The target was immunity protein 50 from Flavobacterium, or possibly one domain of it, and the binder was a nanobody.

Target sequence: MTFNNLKVEKIELFDSNEGEITFTNQNGKQIEAFFWGEKFEIEKRYLVEFSSLDYPLDWSVIFSENKQNLKSLIPENRLCSYLAYGQIKSINPTIVDFGDIVMEINLPTNDEKVIGEYIYWKIDRLDILNIKSCT

Starting nanobody: QVQLQESGGGLVQPGGSLRLSCAASGRTLSEYNASWFRQAPGKEREFVAVALNKGGITFYADSVQGRFTVSRDDAKNTVYLQMNSLKPEDTAVYYCAIEEALGGGEARIYWGQGTQVTVSA

In silico complex, binder last:
Amino acid sequence: MTFNNLKVEKIELFDSNEGEITFTNQNGKQIEAFFWGEKFEIEKRYLVEFSSLDYPLDWSVIFSENKQNLKSLIPENRLCSYLAYGQIKSINPTIVDFGDIVMEINLPTNDEKVIGEYIYWKIDRLDILNIKSCT
Amino acid sequence: QVQLQESGGGLVQPGGSLRLSCAASGRTLSEYNASWFRQAPGKEREFVAVALNKGGITFYADSVQGRFTVSRDDAKNTVYLQMNSLKPEDTAVYYCAIEEALGGGEARIYWGQGTQVTVSA
């Protein structure tokens, strides 16, 4: 499980159960994610675990596009969609530090040599998987 | 122009081993990720393994993990696939490929001619 300590900045409902939530991380960066059924209070901090819809990528894209060794999420025009630049932190499961968030991705491997490699990932929609109140 | 030529295929009994080779020409292999795919009759071509062009890093399909080993010898411009504990379901034409990132999240794939692997009693 990979939790991010984030403050709720804004909530936009699409209907009664789902919408877009905006968090602010400890560095002041805003992160927008899709939620369904979770309850949040504005200005309150949560431990948030994310997941994403997979976007199919070729190996050369994943391992060759992050030439500047970036750690960031670059928003796109679609709901909670990102060009994601990060560094692999661990495997089994594969966990990536995207700078703005840390998240598990579906890139399974037993090769420990990937740890520390900088990658590109495409997040089609950033979702909330689990939450905890920081109380 | 890139040319990829596979060799080392053949007929083998279940539980046996084969080593495939893929010799590249027209391009310097060390600049590319090198991969193996396979295609069984009536099925789509599927990923088998990739050897990244740095760090000695490899990835494998779940169906071959622990049984197959991909490696590269950039000095010989050649990529290898060591196949152990072969099963009838490994029967396919095996293709070598290299991938060129084009930027913007796109890639171009160059394919070899293929080599037949048949696993049967």

Residues are numbered sequentially along each chain, without an antibody numbering scheme. All structures and binding outcomes here were computed, and none was measured.

The site combined helices with neighbouring loops and strands. Nanobody framework residue F47 and CDR2 residues V50, L52 and F59 lay against a hydrophobic patch around target W59 and F63, while CDR3 reached target S60 and E65. Each mutant was built from and compared with the incumbent, the best design so far.

## Mutant 1: T58A+G105A

T58A+G105A was predicted to be deleterious. In CDR2, T58 had hydrogen-bonded through its backbone to target D111; in CDR3, G105 had grazed target V61 and E65. The mutant could not be placed reliably, and neither substitution could be blamed individually.

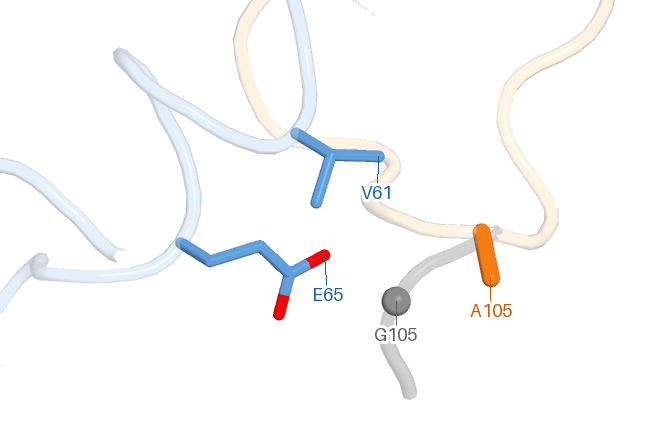
G105A is overlaid on the earlier pose near target V61 and E65, with the old residue gray, the new orange and the target blue. Each close-up shows one of several predicted models, with close polar atoms joined by dashes; only those that persist from model to model count as bonds in the text.

## Mutant 2: V50L+I57F

With V50L+I57F, predicted binding was reduced. These CDR2 residues had packed against the target, V50 on W59 and I57 on K113, V114 and E117. No dependable pose emerged, perhaps because one or both larger side chains crowded the interface.

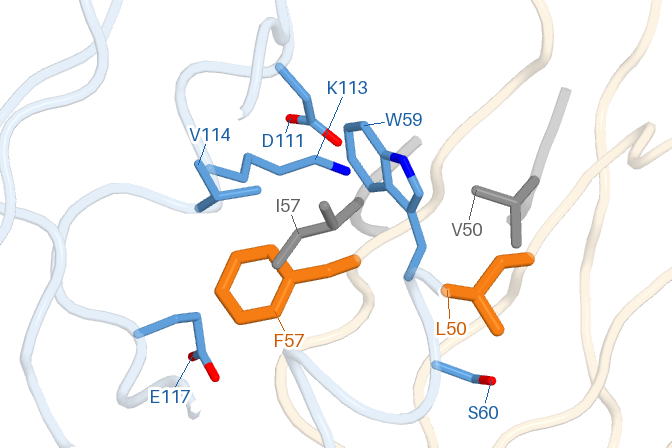
V50L+I57F is shown with target W59, K113, V114 and E117.

## Mutant 3: I57L+G105V

Predicted affinity decreased with I57L+G105V, and the binding geometry became uncertain. Leucine matches isoleucine in size but branches differently, which may have suited target K113 and V114 less well. Alternatively, valine may have restricted CDR3 where glycine had let it bend.

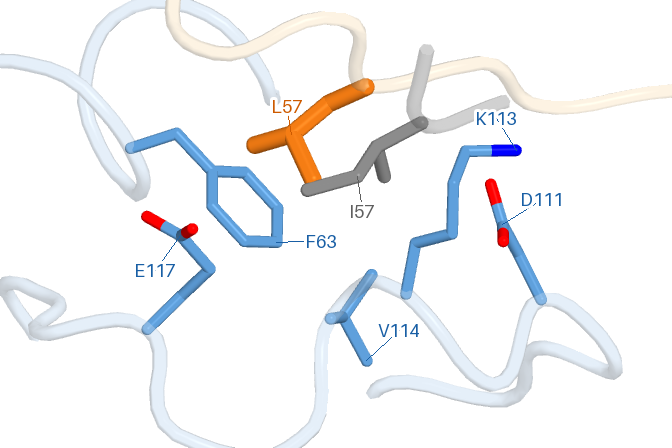
I57L is shown beside target K113, V114 and E117.

## Mutant 4: V50L+G56K

V50L+G56K reduced predicted binding. Nanobody G56, in CDR2, had only skirted target D111 and K113, so a lysine could have met attraction or repulsion there. With no trustworthy pose, its effect could not be separated from that of leucine beside target W59.

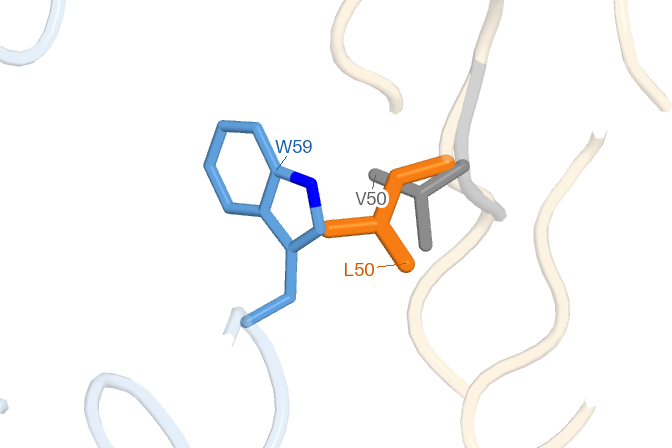
V50L is overlaid on the earlier pose beside target W59.

## Mutant 5: V50I

V50I alone was predicted to be deleterious. Just one added carbon at the contact with target W59 left the complex without a convincing arrangement. Together with both V50L mutants, this suggested little spare room against the tryptophan.

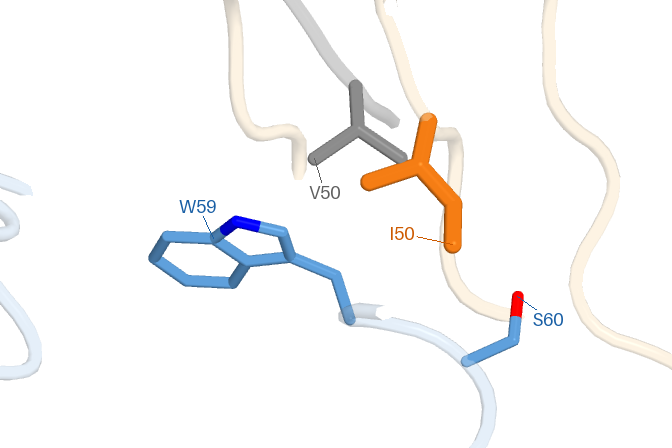
V50I is shown with target W59 and S60.

## Mutant 6: E100A

Predicted affinity fell with E100A. This CDR3 glutamate had hardly touched target S60, yet without it no reliable pose was found. The contacts did not explain the loss.

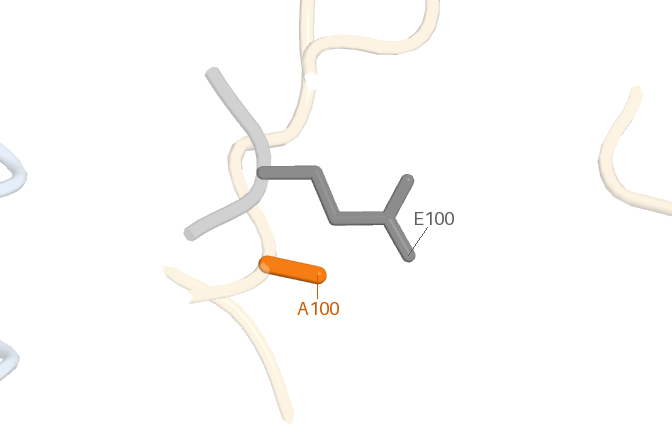
E100A is shown with no target residue close enough to draw.

## Mutant 7: F59R

For F59R, predicted binding was reduced. Nanobody F59 had nestled among target W59, F63, L107, T109 and V114. Burying a charge in such largely nonpolar surroundings is costly, which may be why the mutant found no settled placement.

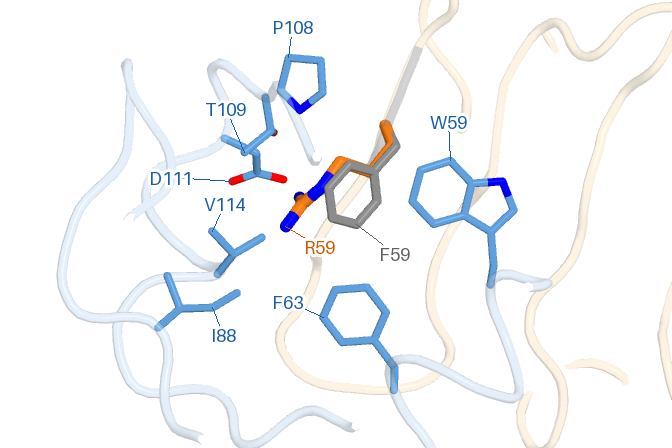
F59R is overlaid on the earlier pose among target residues including W59, F63, T109 and V114.

## Mutant 8: K54R

K54R was predicted to be deleterious. The CDR2 lysine had formed a salt bridge with target E117. Arginine kept the charge but gave no credible pose, suggesting that the reach or shape of the charged group also mattered.

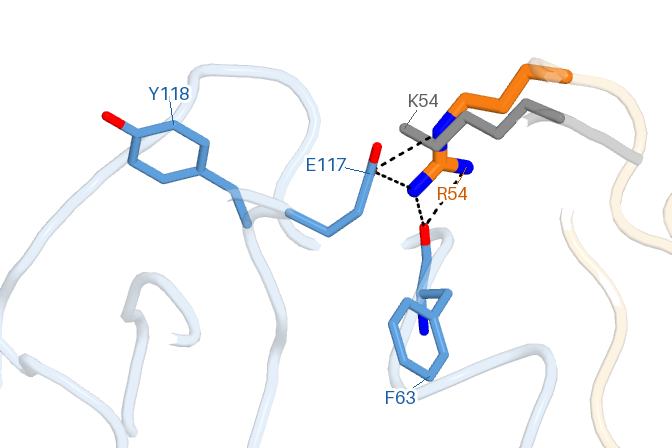
K54R is shown near target F63, E117 and Y118.

## Mutant 9: G105S

G105S lowered predicted affinity and left the pose in doubt. Nanobody G105 had offered only glancing contact with target V61 and E65, so the explanation may have lain in the shape of CDR3 in this background.

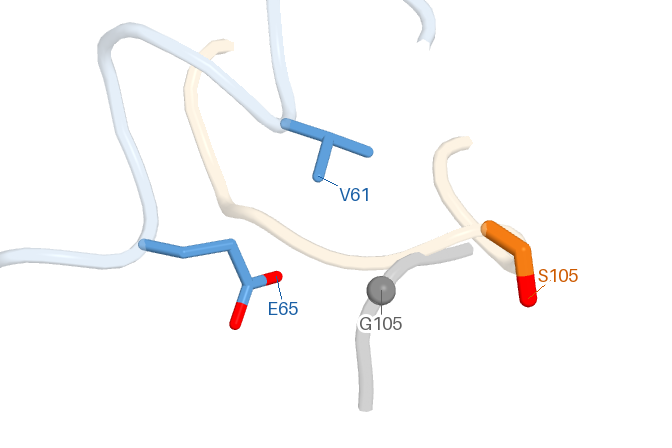
G105S is overlaid on the earlier pose near target V61 and E65.

## Mutant 10: F59M

F59M was predicted to be deleterious. Methionine is hydrophobic, yet it did not sustain a well-defined complex. Taken with F59R, this implied that the patch around target W59 and F63 preferred a flat, rigid ring. The starting nanobody remained the incumbent.

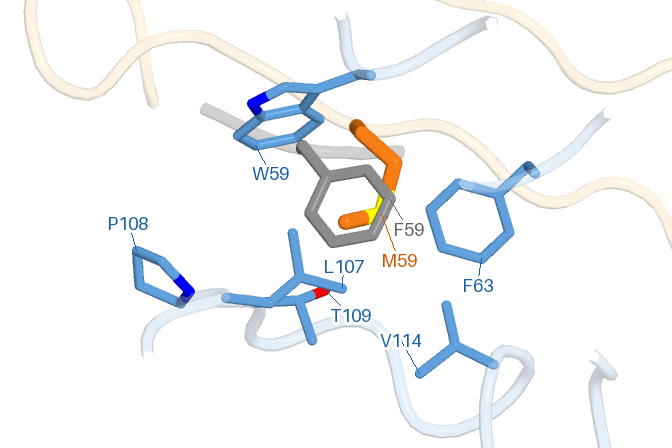
F59M is shown among target W59, F63, L107, P108, T109 and V114.

## Mutant 11: N33P+G105N

With N33P+G105N, predicted binding was greatly improved, and this mutant became the incumbent. In CDR1, N33 had only brushed target W59, S60 and S64, whereas proline packed on S60. In CDR3, N105 lay against target Y55 and L57 and hydrogen-bonded to Y120, contacts that glycine had lacked.

Nanobody E106 also gained a hydrogen bond to target Y55, while nanobody G103 lost its backbone bond to target E65. CDR3 thus seemed to have shifted toward the tyrosines, whose rings and hydroxyls allow both packing and hydrogen bonding. Proline may also have stiffened CDR1, but neither substitution was tested alone.

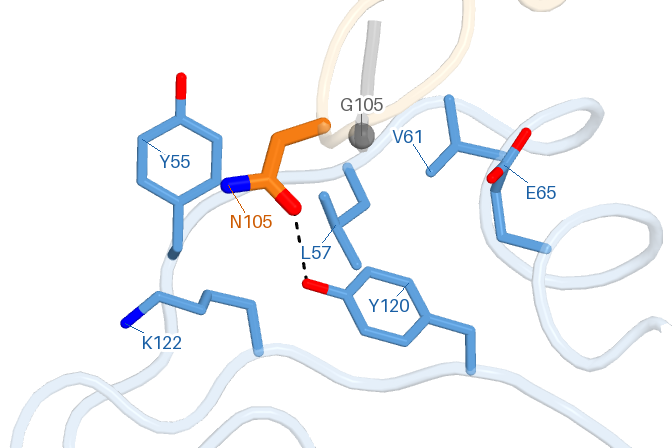
G105N is shown with target Y55, L57, V61, E65, Y120 and K122.

## Mutant 12: L52M+N105S

L52M+N105S was predicted to be neutral, so the incumbent stayed. Nanobody M52 kept leucine's contact with target F63 and added W59. Nanobody S105 retained the hydrogen bond to target Y120 but lost the packing on Y55 and L57, while nanobody G104 gained a backbone bond to target E65.

Gains and losses may have cancelled. Serine at 105 had reduced predicted binding in the starting nanobody, so its tolerance here apparently depended on P33, M52 or both.

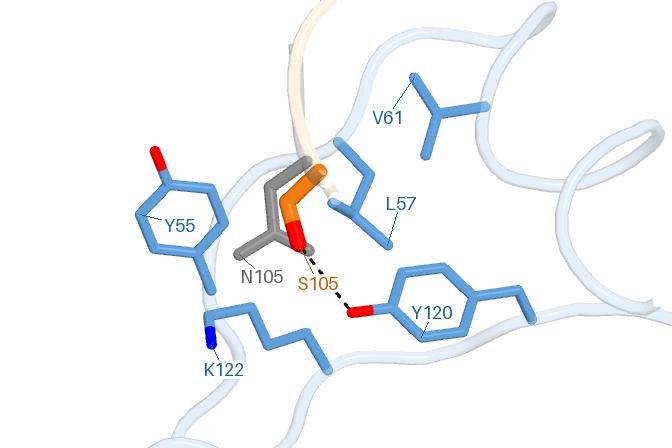
N105S is shown with target Y55, L57, V61, Y120 and K122.

## Mutant 13: A107T

Predicted binding was essentially unchanged by A107T, which was not kept. This CDR3 threonine packed on target D58 as alanine had, and added a hydrogen bond to it. Nanobody F59 regained contact with target L107, but nanobody E106 lost its bond to target Y55, plausibly offsetting the gains.

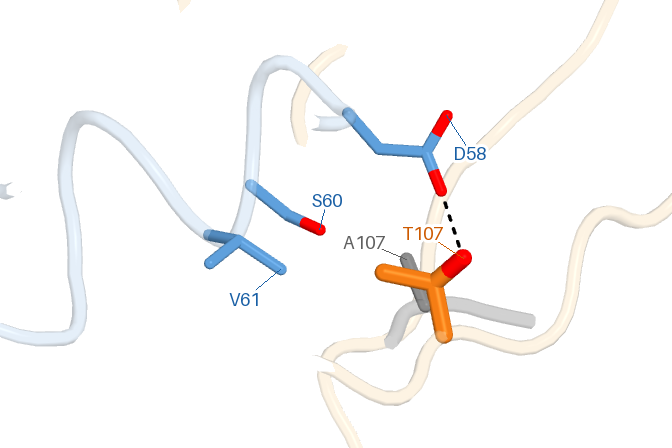
A107T is shown beside target D58, S60 and V61.

## Mutant 14: I109H

Predicted affinity increased sharply with I109H, which was carried into the new incumbent. At this CDR3 position, isoleucine had scarcely reached target D58, whereas histidine packed against it. A polar ring is probably a better neighbour for a carboxylate than a hydrocarbon is, although no hydrogen bond or salt bridge was seen. Packing also returned between nanobody F59 and target L107, and between nanobody E99 and target S60.

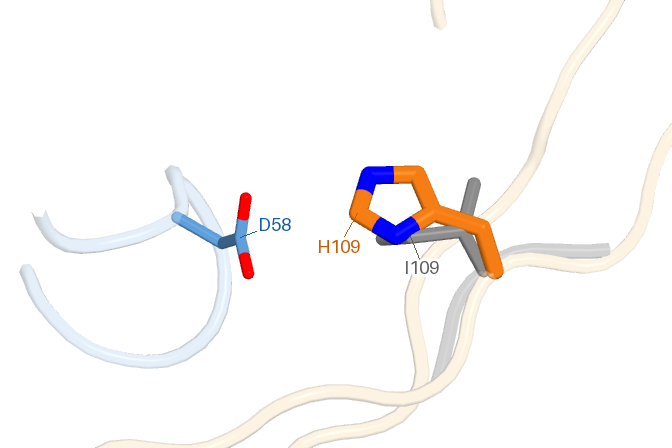
I109H is shown beside target D58.

## Mutant 15: L52Y+K54H

L52Y+K54H was predicted to be strongly deleterious and was discarded. Both CDR2 residues had packed on target F63, and K54 had also bonded to its backbone and formed the salt bridge with target E117. No reliable pose survived. Histidine, shorter and mostly uncharged, probably could not replace lysine, and tyrosine may have been too bulky; either could have been responsible.

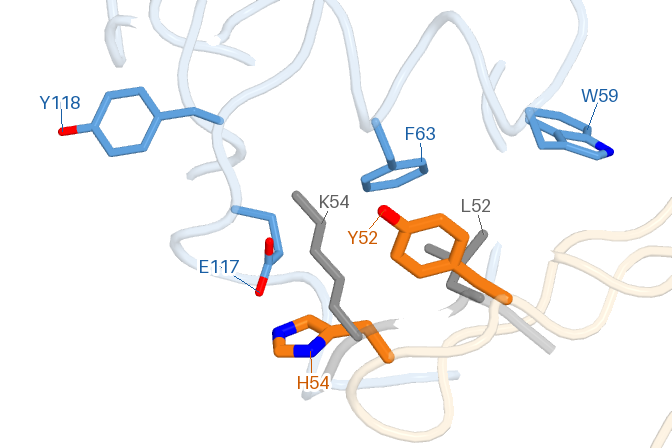
L52Y+K54H is shown with target W59, F63, E117 and Y118.

## What the predictions favored

The best design carried N33P+G105N+I109H. Its predicted binding was far better than the starting nanobody's, and its interface was modelled with confidence.

Final nanobody: QVQLQESGGGLVQPGGSLRLSCAASGRTLSEYPASWFRQAPGKEREFVAVALNKGGITFYADSVQGRFTVSRDDAKNTVYLQMNSLKPEDTAVYYCAIEEALGGNEARHYWGQGTQVTVSA

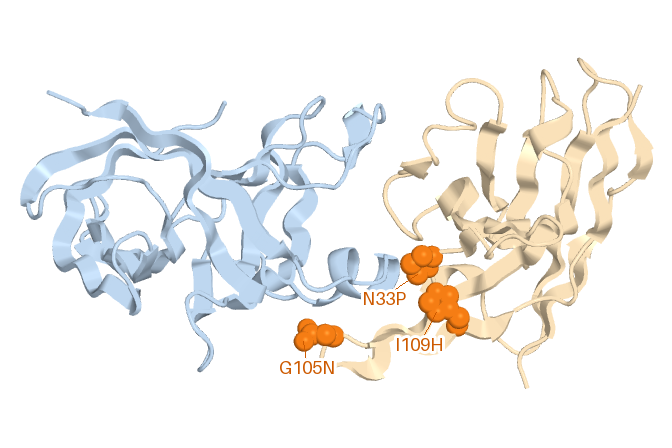
The final complex is shown with the target pale blue, the nanobody pale orange and the substituted side chains as orange spheres.

The predictions favored a closely fitted hydrophobic core around target W59 and F63: nanobody F47, a small V50, leucine or possibly methionine at 52, and an aromatic F59. Beside it, they favored keeping nanobody K54 paired with target E117, I57 against target K113 and V114, and T58 bonded to target D111, although positions 57 and 58 were never changed alone.

The predicted gains came from CDR1 and CDR3. They favored nanobody P33 against target S60 together with a small polar residue at 105 that could bond to target Y120, and histidine at 109 against target D58. Nanobody E99 hydrogen-bonded to target W59 and S60 despite the like charge of D58 nearby.

They argued against enlarging nanobody V50, replacing F59 with a charged or flexible chain, exchanging K54 even for arginine, and trimming E100 to alanine. An extra hydrogen bond brought no predicted benefit when another was lost.